Substitutions in a nanobody against an MmcQ/YjbR family protein

The target is an MmcQ/YjbR family DNA-binding protein from Bacilli.

Target sequence: MITRDELIESITEIFNSQPEYPFKKFPTYAVFRHKRNKKWFAIITDVAKEKIGLSGKEKIDIIGIKLNSDLIALLLTKEGYFPAYHMNKEHWVSISLEAVTKKELLQWVEESYLLTK

Starting nanobody, numbered sequentially rather than by an antibody scheme: DVQLVESGGGLVQAGGSLGLSCAASGTTIERYSMGWYRQAPGKQREMVATSLRSGFQIYADSAKGRFTISRDNAKNTVYLQMNSLKPEDTAVYYCNYYQQSSPDKEQNYWGQGTQVTVSS

The predicted pose of the binder on its target:
Amino acid sequence: MITRDELIESITEIFNSQPEYPFKKFPTYAVFRHKRNKKWFAIITDVAKEKIGLSGKEKIDIIGIKLNSDLIALLLTKEGYFPAYHMNKEHWVSISLEAVTKKELLQWVEESYLLTK
Amino acid sequence: DVQLVESGGGLVQAGGSLGLSCAASGTTIERYSMGWYRQAPGKQREMVATSLRSGFQIYADSAKGRFTISRDNAKNTVYLQMNSLKPEDTAVYYCNYYQQSSPDKEQNYWGQGTQVTVSS
């Protein structure tokens, strides 16, 4: 299990990409984008469980990444994967930081990074 | 031009195994997320397995535990080993590569397919 801050640090280091915080109303939402083409490849937010189909109102940390739409449809049948929050649901998927290992999270970020490069 | 050629399909009895191969030419498979889809008569084409550029293998629930996708980069070939086959696995199986050609535009490329028929 990886914390929000550990994940941000890992993405920053591995992909040489500094987090950006473009949302004044949500100052902790971290966006990662490519330097050359400015495309987003990851967004770290939080969401109340009820807003992604889970029981409860407590907030959990999630990361949004861009993927093949067919793969997203498949992943949405699995634990820890949810329809994109605040992003295009056809091209983005949300992943719970607590439900997926650090290694798996970083592999998903890499896939999104390569896809958007 | 990239070309994908599937082979290894055929007729097999339920409970049996079959290995599919997909030889790629015109590029190297390391550059892509490679996958297998299938289409049964009267059904939509569905993703069965994918081997992502990042090193993941992802399987549809119907295939998990029975099918294994793998790559041999030296042979520029993707494989699908299918074990414990069931009649509902009967379909044309397509090798696929995926890329994004522009922002928010997906491109999927398929071979001609290989028929897999599982008899009871």

Every structure and every effect on binding described here is a computational prediction, not an experimental measurement.

Step 1 changes binder Ser54 to Tyr in CDR2, and the variant ranks far worse than the start. Ser54 lies against target Gln107, Glu110 and Glu111, hydrogen bonding to Gln107 and Glu111 through both its side chain and its backbone. With tyrosine, the nanobody cannot be placed reliably. A large ring probably has no room so close to the target helix.

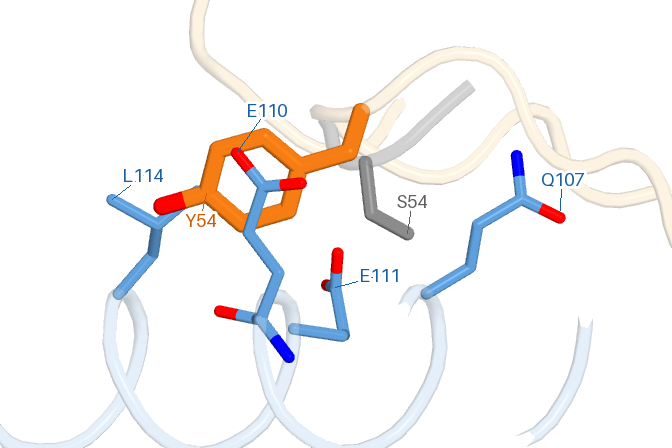
Ser54 to Tyr overlaid on the earlier pose, with the old side chain gray, the new one orange, and target Gln107, Glu110, Glu111 and Leu114 blue. Each close-up shows one of several predicted models, with close polar atoms joined by dashes; the text counts only contacts that most of the models share.

Step 2 combines Gly55 to Pro with Phe56 to Leu, for a large predicted loss. Binder Gly55 only grazes target Gln107, while Phe56 rests on target Glu104, Gln107 and Trp108. The variant has no dependable bound arrangement. Proline may forbid a backbone turn that glycine allows, but the effects of the two substitutions cannot be separated.

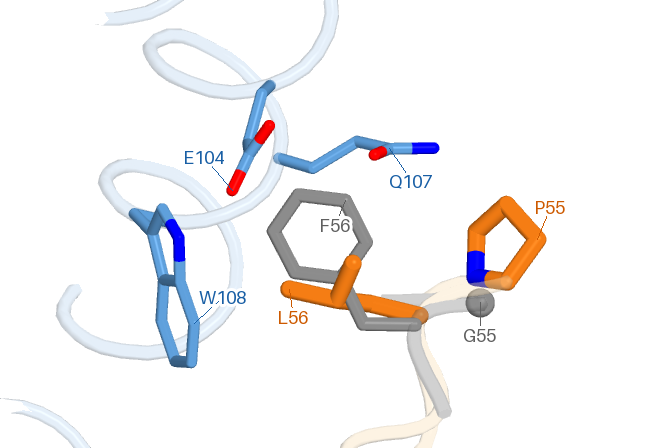
Gly55 to Pro and Phe56 to Leu, with target Glu104, Gln107 and Trp108.

Step 3, Ser54 to Gly, is strongly disfavored by the calculation. The serine's hydrogen bonds disappear, leaving a faint contact with target Gln107, and neighboring binder Arg53 loses its backbone hydrogen bond to target Glu111. Read alongside step 1, this suggests that the site needs a side chain that is both small and able to hydrogen bond.

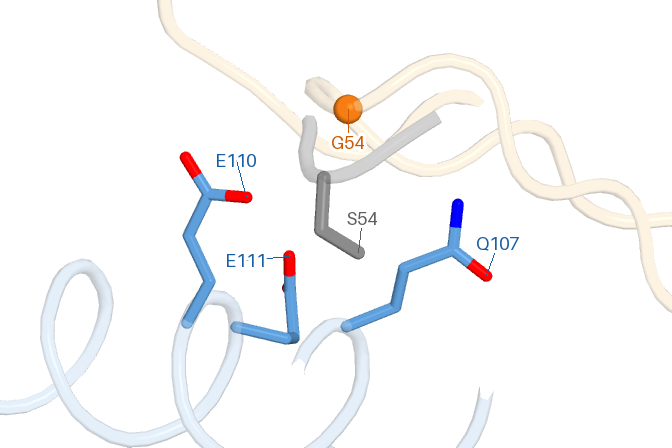
Ser54 to Gly beside target Gln107, Glu110 and Glu111.

Step 4 takes Leu52 to Tyr and is predicted to diminish binding greatly. This CDR2 leucine sits among target Leu71, Trp108 and Glu111, and no trustworthy complex emerges once it is replaced. The likely reason is that a long, rigid ring with a polar tip fits poorly in a space suited to leucine.

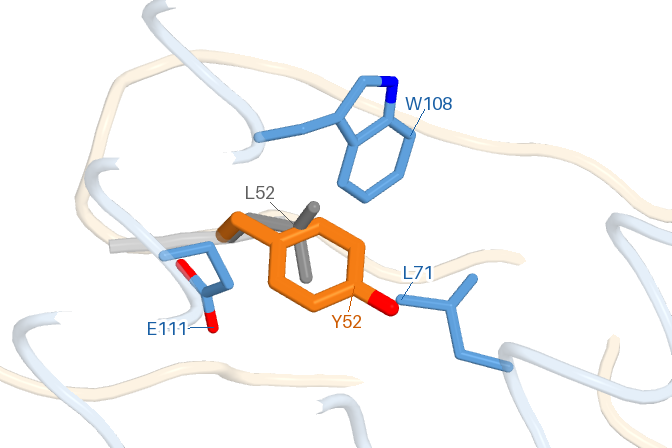
Leu52 to Tyr overlaid on the earlier pose, with target Leu71, Trp108 and Glu111.

Step 5 pairs Leu52 to His with Asp104 to Pro, and ranks far worse. In the incumbent, still the starting design, Asp104 of CDR3 only brushes target Lys66 and His91. The variant's placement is uncertain. Putting polar histidine against target Leu71 and Trp108 is a plausible cause, although proline could also distort CDR3.

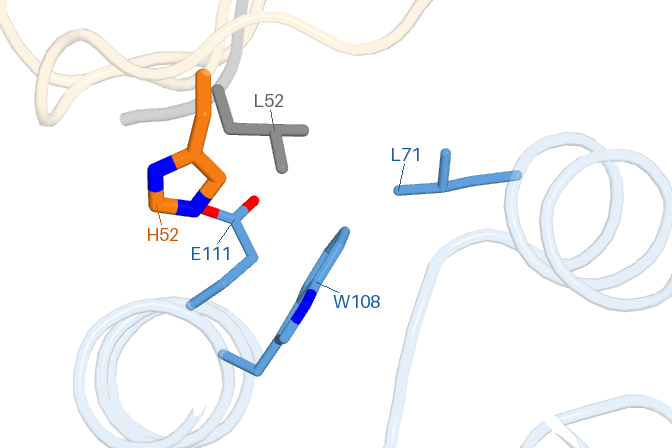
Leu52 to His laid onto the earlier pose, near target Leu71, Trp108 and Glu111.

Step 6 changes Ile58 to Val in CDR2, a predicted gain. Isoleucine contacts target Leu71, Leu74 and Trp108; valine, one carbon smaller, keeps Leu71 and Trp108 and gives up Leu74. The contacts alone do not explain the gain, though the smaller hydrophobic group may settle more easily on this patch. Val58 is carried forward in the new incumbent.

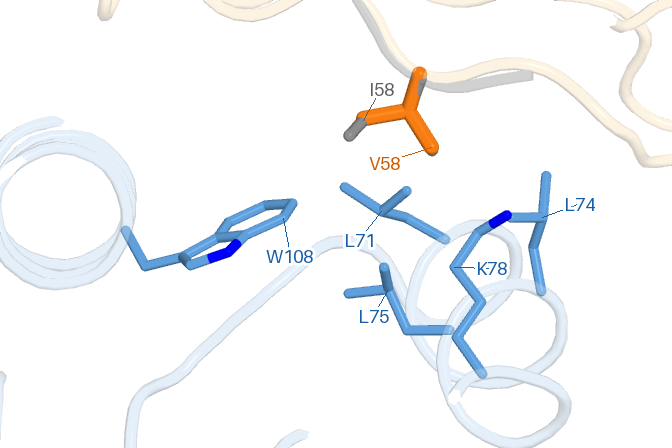
Ile58 to Val among target Leu71, Leu74, Leu75, Lys78 and Trp108.

Step 7 brings together Ile29 to Ser, Arg53 to Val and Tyr98 to Leu, and the calculation favors the set. Binder position 29 has no lasting target contact in either form. Val53 keeps the backbone hydrogen bond to target Glu111 and the contact with Leu114, and adds packing against Glu111. Leu98 stays on target Asn68 but does not reach Leu115.

Elsewhere, binder Arg31 gains a hydrogen bond to the backbone of target Lys117, and binder Pro103 meets target Thr116. Binder Ser33 loses its hydrogen bond to target Glu111, Ser54 its packing on that residue, and Glu106 its bond to the backbone of target Ser69. No single substitution can be credited for this rearrangement, and all three enter the incumbent.

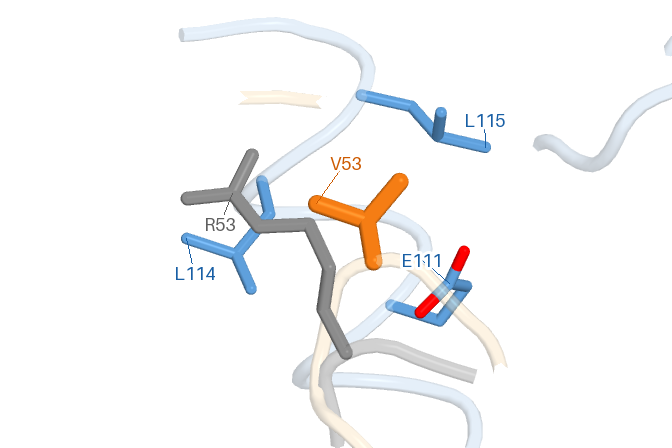
Arg53 to Val beside target Glu111, Leu114 and Leu115.

Step 8 makes Phe56 to Leu, Leu98 to Val and Asp104 to Glu, and ranks worse. Leu56 still covers target Gln107 and Trp108 and adds target Glu104, but Val98 loses target Asn68. In the incumbent, binder Asp104 now forms salt bridges with target Lys39 and Lys66; glutamate merely grazes Lys39, so the same charge does not guarantee the same pairing. Binder Ser54 gains contacts while Arg31, Val53 and Gln100 lose some, leaving the cause unresolved.

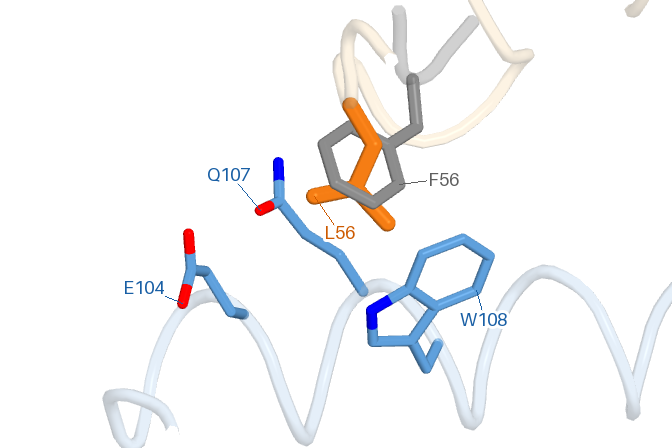
Phe56 to Leu with target Glu104, Gln107 and Trp108.

Step 9 introduces Arg31 to Tyr, Phe56 to Met and Asp104 to Trp, with a large predicted loss. In CDR1, the arginine's hydrogen bonds to the backbone of target Leu114 and Lys117 give way to tyrosine packing on Leu114 and bonding to Lys117. Met56 keeps the phenylalanine's partners and adds target Glu104. Trp104 leans on target Lys39 but cannot form salt bridges, and binder Pro103 leaves target Thr116. The lost charge pairing may be part of the cost.

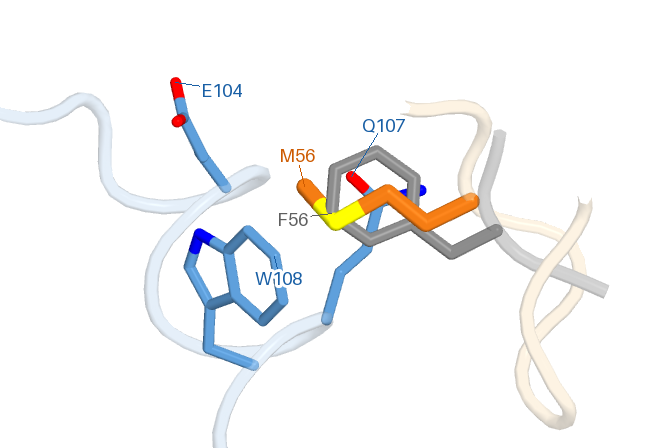
Phe56 to Met near target Glu104, Gln107 and Trp108.

Step 10, Phe56 to Gly, leaves the ranking about unchanged. Packing against target Gln107 and Trp108 shrinks to a light touch on Gln107, and binder Leu52 loses target Leu71. Despite its contacts, the ring appears to bring little net benefit, or else glycine's flexibility makes up for its removal. The incumbent keeps Phe56.

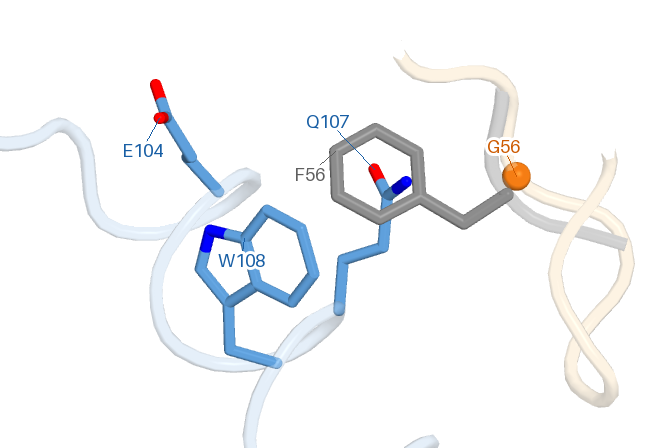
Phe56 to Gly beside target Glu104, Gln107 and Trp108.

Step 11 combines Arg31 to Val, Phe56 to Tyr and Tyr59 to Phe, and is heavily disfavored. Val31 touches target Leu115 in place of the arginine's hydrogen bonds to the target backbone. Tyr56 keeps target Gln107 and Trp108, while Phe59 loses a backbone hydrogen bond to target Lys78. Since that bond does not use the tyrosine hydroxyl, its loss suggests a local shift. Any of the three substitutions could contribute.

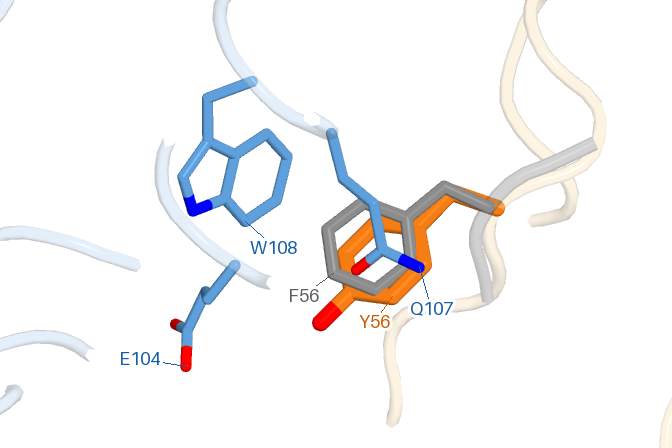
Phe56 to Tyr with target Glu104, Gln107 and Trp108.

Step 12 changes Phe56 to Ile alone, and ranks far worse. Isoleucine retains target Gln107 and Trp108, so the differences lie elsewhere. Binder Ser54 gains contacts with the target helix, but binder Arg31 loses its bond to target Lys117, Val53 its packing on target Glu111, and Pro103 its contact with target Thr116. Because glycine is tolerated here, the missing ring is an unlikely explanation; branching next to the backbone may instead disturb how the loop sits.

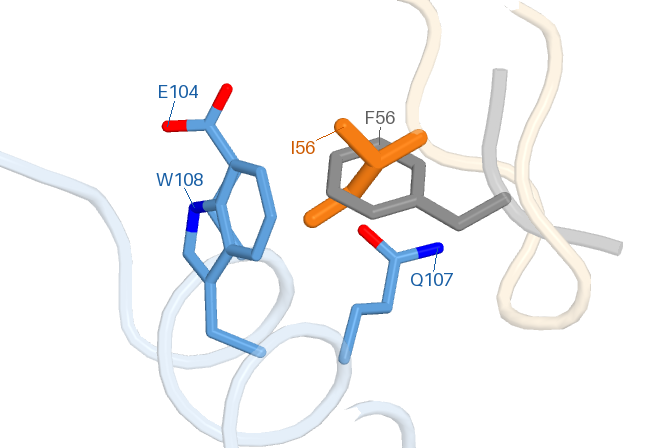
Phe56 to Ile near target Glu104, Gln107 and Trp108.

In step 13, Ser54 to Thr, Tyr59 to Arg and Asp104 to Val are together predicted to diminish binding sharply. The original residues hydrogen bond to target Glu111, bond through the backbone to target Lys78, and pair with target Lys39 and Lys66, respectively. The variant yields no reliable complex. Threonine's extra methyl may crowd the helix and valine removes a charge, but neither effect is isolated.

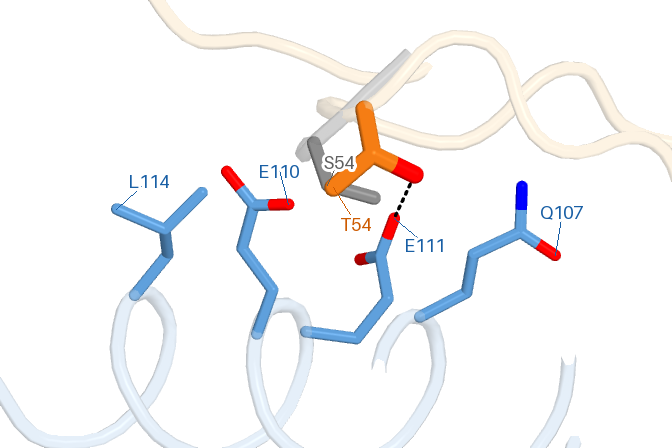
Ser54 to Thr with target Gln107, Glu110, Glu111 and Leu114.

Step 14 pairs Leu52 to Gln with Tyr59 to Phe, and the predicted loss is large. Gln52 keeps target Leu71 and Glu111 but loses Trp108, and Phe59 again gives up the backbone bond to target Lys78. Farther away, binder Tyr37 loses its hydrogen bond to target Asp70, and Asp104 its salt bridge to target Lys39. A polar amide probably suits the tryptophan less well than leucine does, though Phe59 may share the blame.

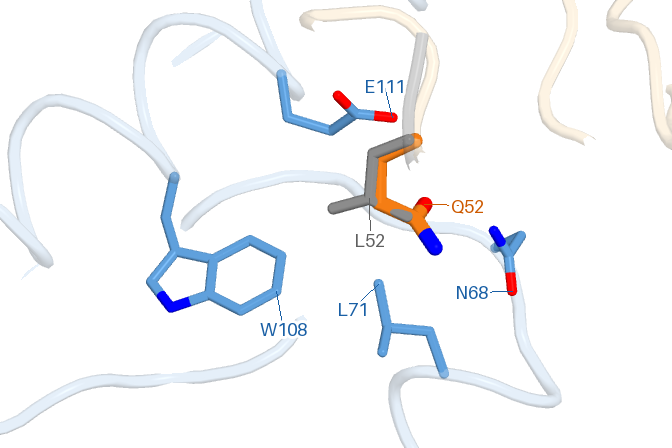
Leu52 to Gln among target Asn68, Leu71, Trp108 and Glu111.

Step 15 makes Leu52 to Ile and Ser54 to Phe, which the calculation strongly disfavors. The incumbent uses these positions to pack against target Leu71 and Trp108 and to hydrogen bond with target Glu111. No convincing placement is found for the variant. A ring at position 54 recalls step 1 and could be enough to explain this, so little can be concluded about isoleucine.

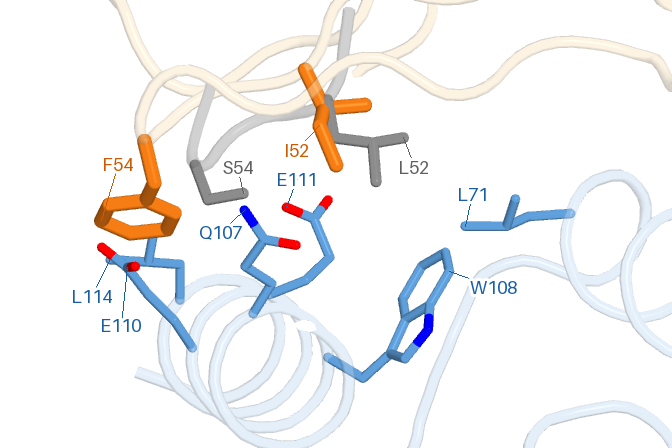
Leu52 to Ile and Ser54 to Phe overlaid on the earlier pose, with target Leu71, Gln107, Trp108, Glu110, Glu111 and Leu114.

Step 16, Leu52 to Phe, ranks far worse. Where leucine nestles against target Leu71, Trp108 and Glu111, phenylalanine leaves the whole binding arrangement uncertain. This argues that the tyrosine hydroxyl is not the sole problem in step 4. The site seems to select for shape as well as hydrophobicity.

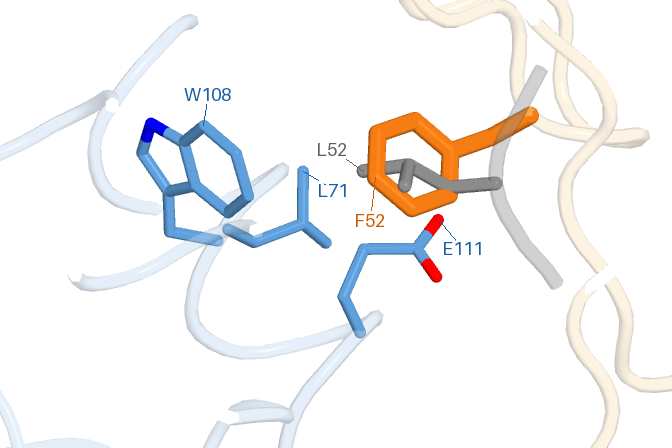
Leu52 to Phe beside target Leu71, Trp108 and Glu111.

Step 17 joins Gln57 to Pro with Gln100 to Asn and is predicted to boost binding. Binder position 57 makes no steady contact before or after, so any effect of proline probably comes through the shape of CDR2. Asn100 trades packing on target Leu115 for a hydrogen bond to target Asn68. Nearby, binder Pro103, Asp104 and Glu106 gain packing on target Lys66, His91 and Asn68, respectively, although Asp104 loses its salt bridge to target Lys39. CDR3 may be better seated, but the credit belongs to the pair, and both join the incumbent.

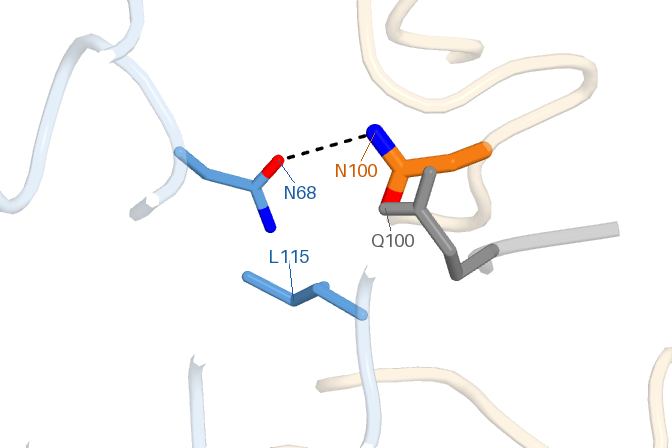
Gln100 to Asn with target Asn68 and Leu115.

Step 18 combines Asp104 to Gly with Asn108 to His, for a predicted loss. Glycine gives up the salt bridge to target Lys66 and most of the contact with target His91. Binder His108 just reaches target Asp70, where asparagine has no stable contact. Binder Arg31 also loses its bond to target Leu114, Tyr37 its packing on target Asp70, and Pro103 its contact with target Lys39. Removing the aspartate may both cost a charge pair and loosen CDR3.

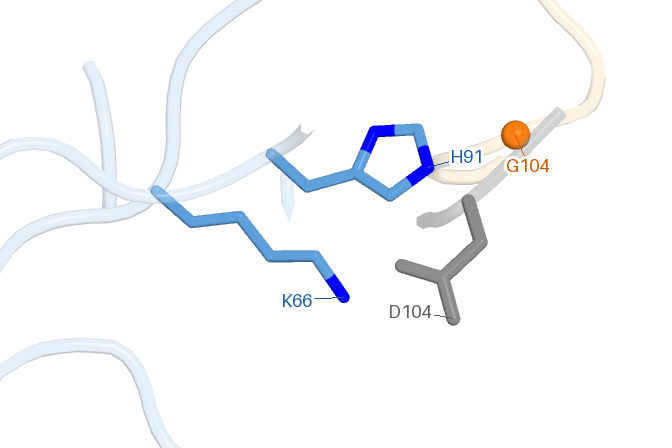
Asp104 to Gly near target Lys66 and His91.

Step 19 combines Arg31 to Lys with Asn108 to His, and ranks about level with the incumbent. Lysine only skims target Leu114 and Lys117, losing the arginine's hydrogen bonds, which therefore seem dispensable. Binder His108 again brushes target Asp70. Its apparent tolerance here points to Gly104 as the likelier cause of the loss in step 18, without proving it. Neither substitution is kept.

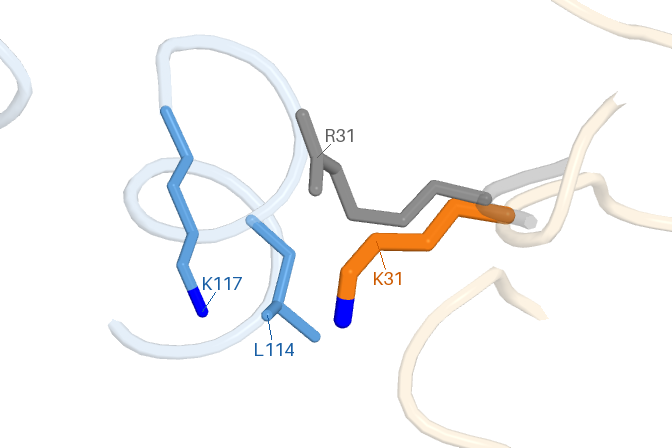
Arg31 to Lys beside target Leu114 and Lys117.

The best design overall is the incumbent from step 17, which ranks far better than the start and has a confidently predicted interface. It carries Ile29 to Ser, Arg53 to Val, Gln57 to Pro, Ile58 to Val, Tyr98 to Leu and Gln100 to Asn.

Final sequence: DVQLVESGGGLVQAGGSLGLSCAASGTTSERYSMGWYRQAPGKQREMVATSLVSGFPVYADSAKGRFTISRDNAKNTVYLQMNSLKPEDTAVYYCNYLQNSSPDKEQNYWGQGTQVTVSS

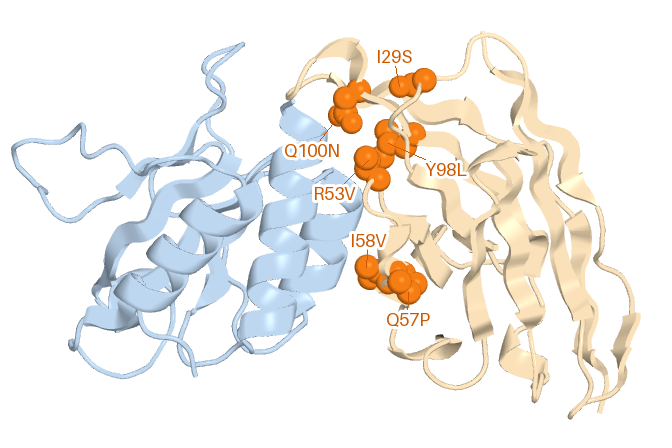
The whole final complex, with the target pale blue, the binder pale orange, and side chains that differ from the start as orange spheres.

Against this target, the predictions favor a closely fitted CDR2 on the helical surface around target Leu71, Trp108 and Glu111. Binder position 52 does best with leucine, and position 54 with serine, whose small hydroxyl hydrogen bonds to the helix. Valine is preferred to isoleucine at 58, the only predicted gain traced to a single substitution. Val53, which packs on target Glu111 and Leu114, and Pro57 are favored as parts of combinations, as is Ser29 in CDR1.

In CDR3, the favored design places Leu98 and a short amide, Asn100, against target Asn68, and a short acid, Asp104, against target Lys66. Every variant replacing that aspartate ranks worse, although each carries other substitutions. Binder Tyr37, Asp61 and Glu106 supply polar contacts to target Asp70, Lys78 and Ser69, respectively, but their importance is untested.

The predictions argue most clearly against aromatic rings at binder positions 52 and 54, glycine at 54, and isoleucine at 56. Polar residues at 52 and replacements of Tyr59 are also disfavored, on the weaker evidence of combinations. Glycine at 56 and lysine at 31 appear tolerated despite shedding contacts, so the calculation seems to reward the fit of compact side chains more than added bulk or contact alone.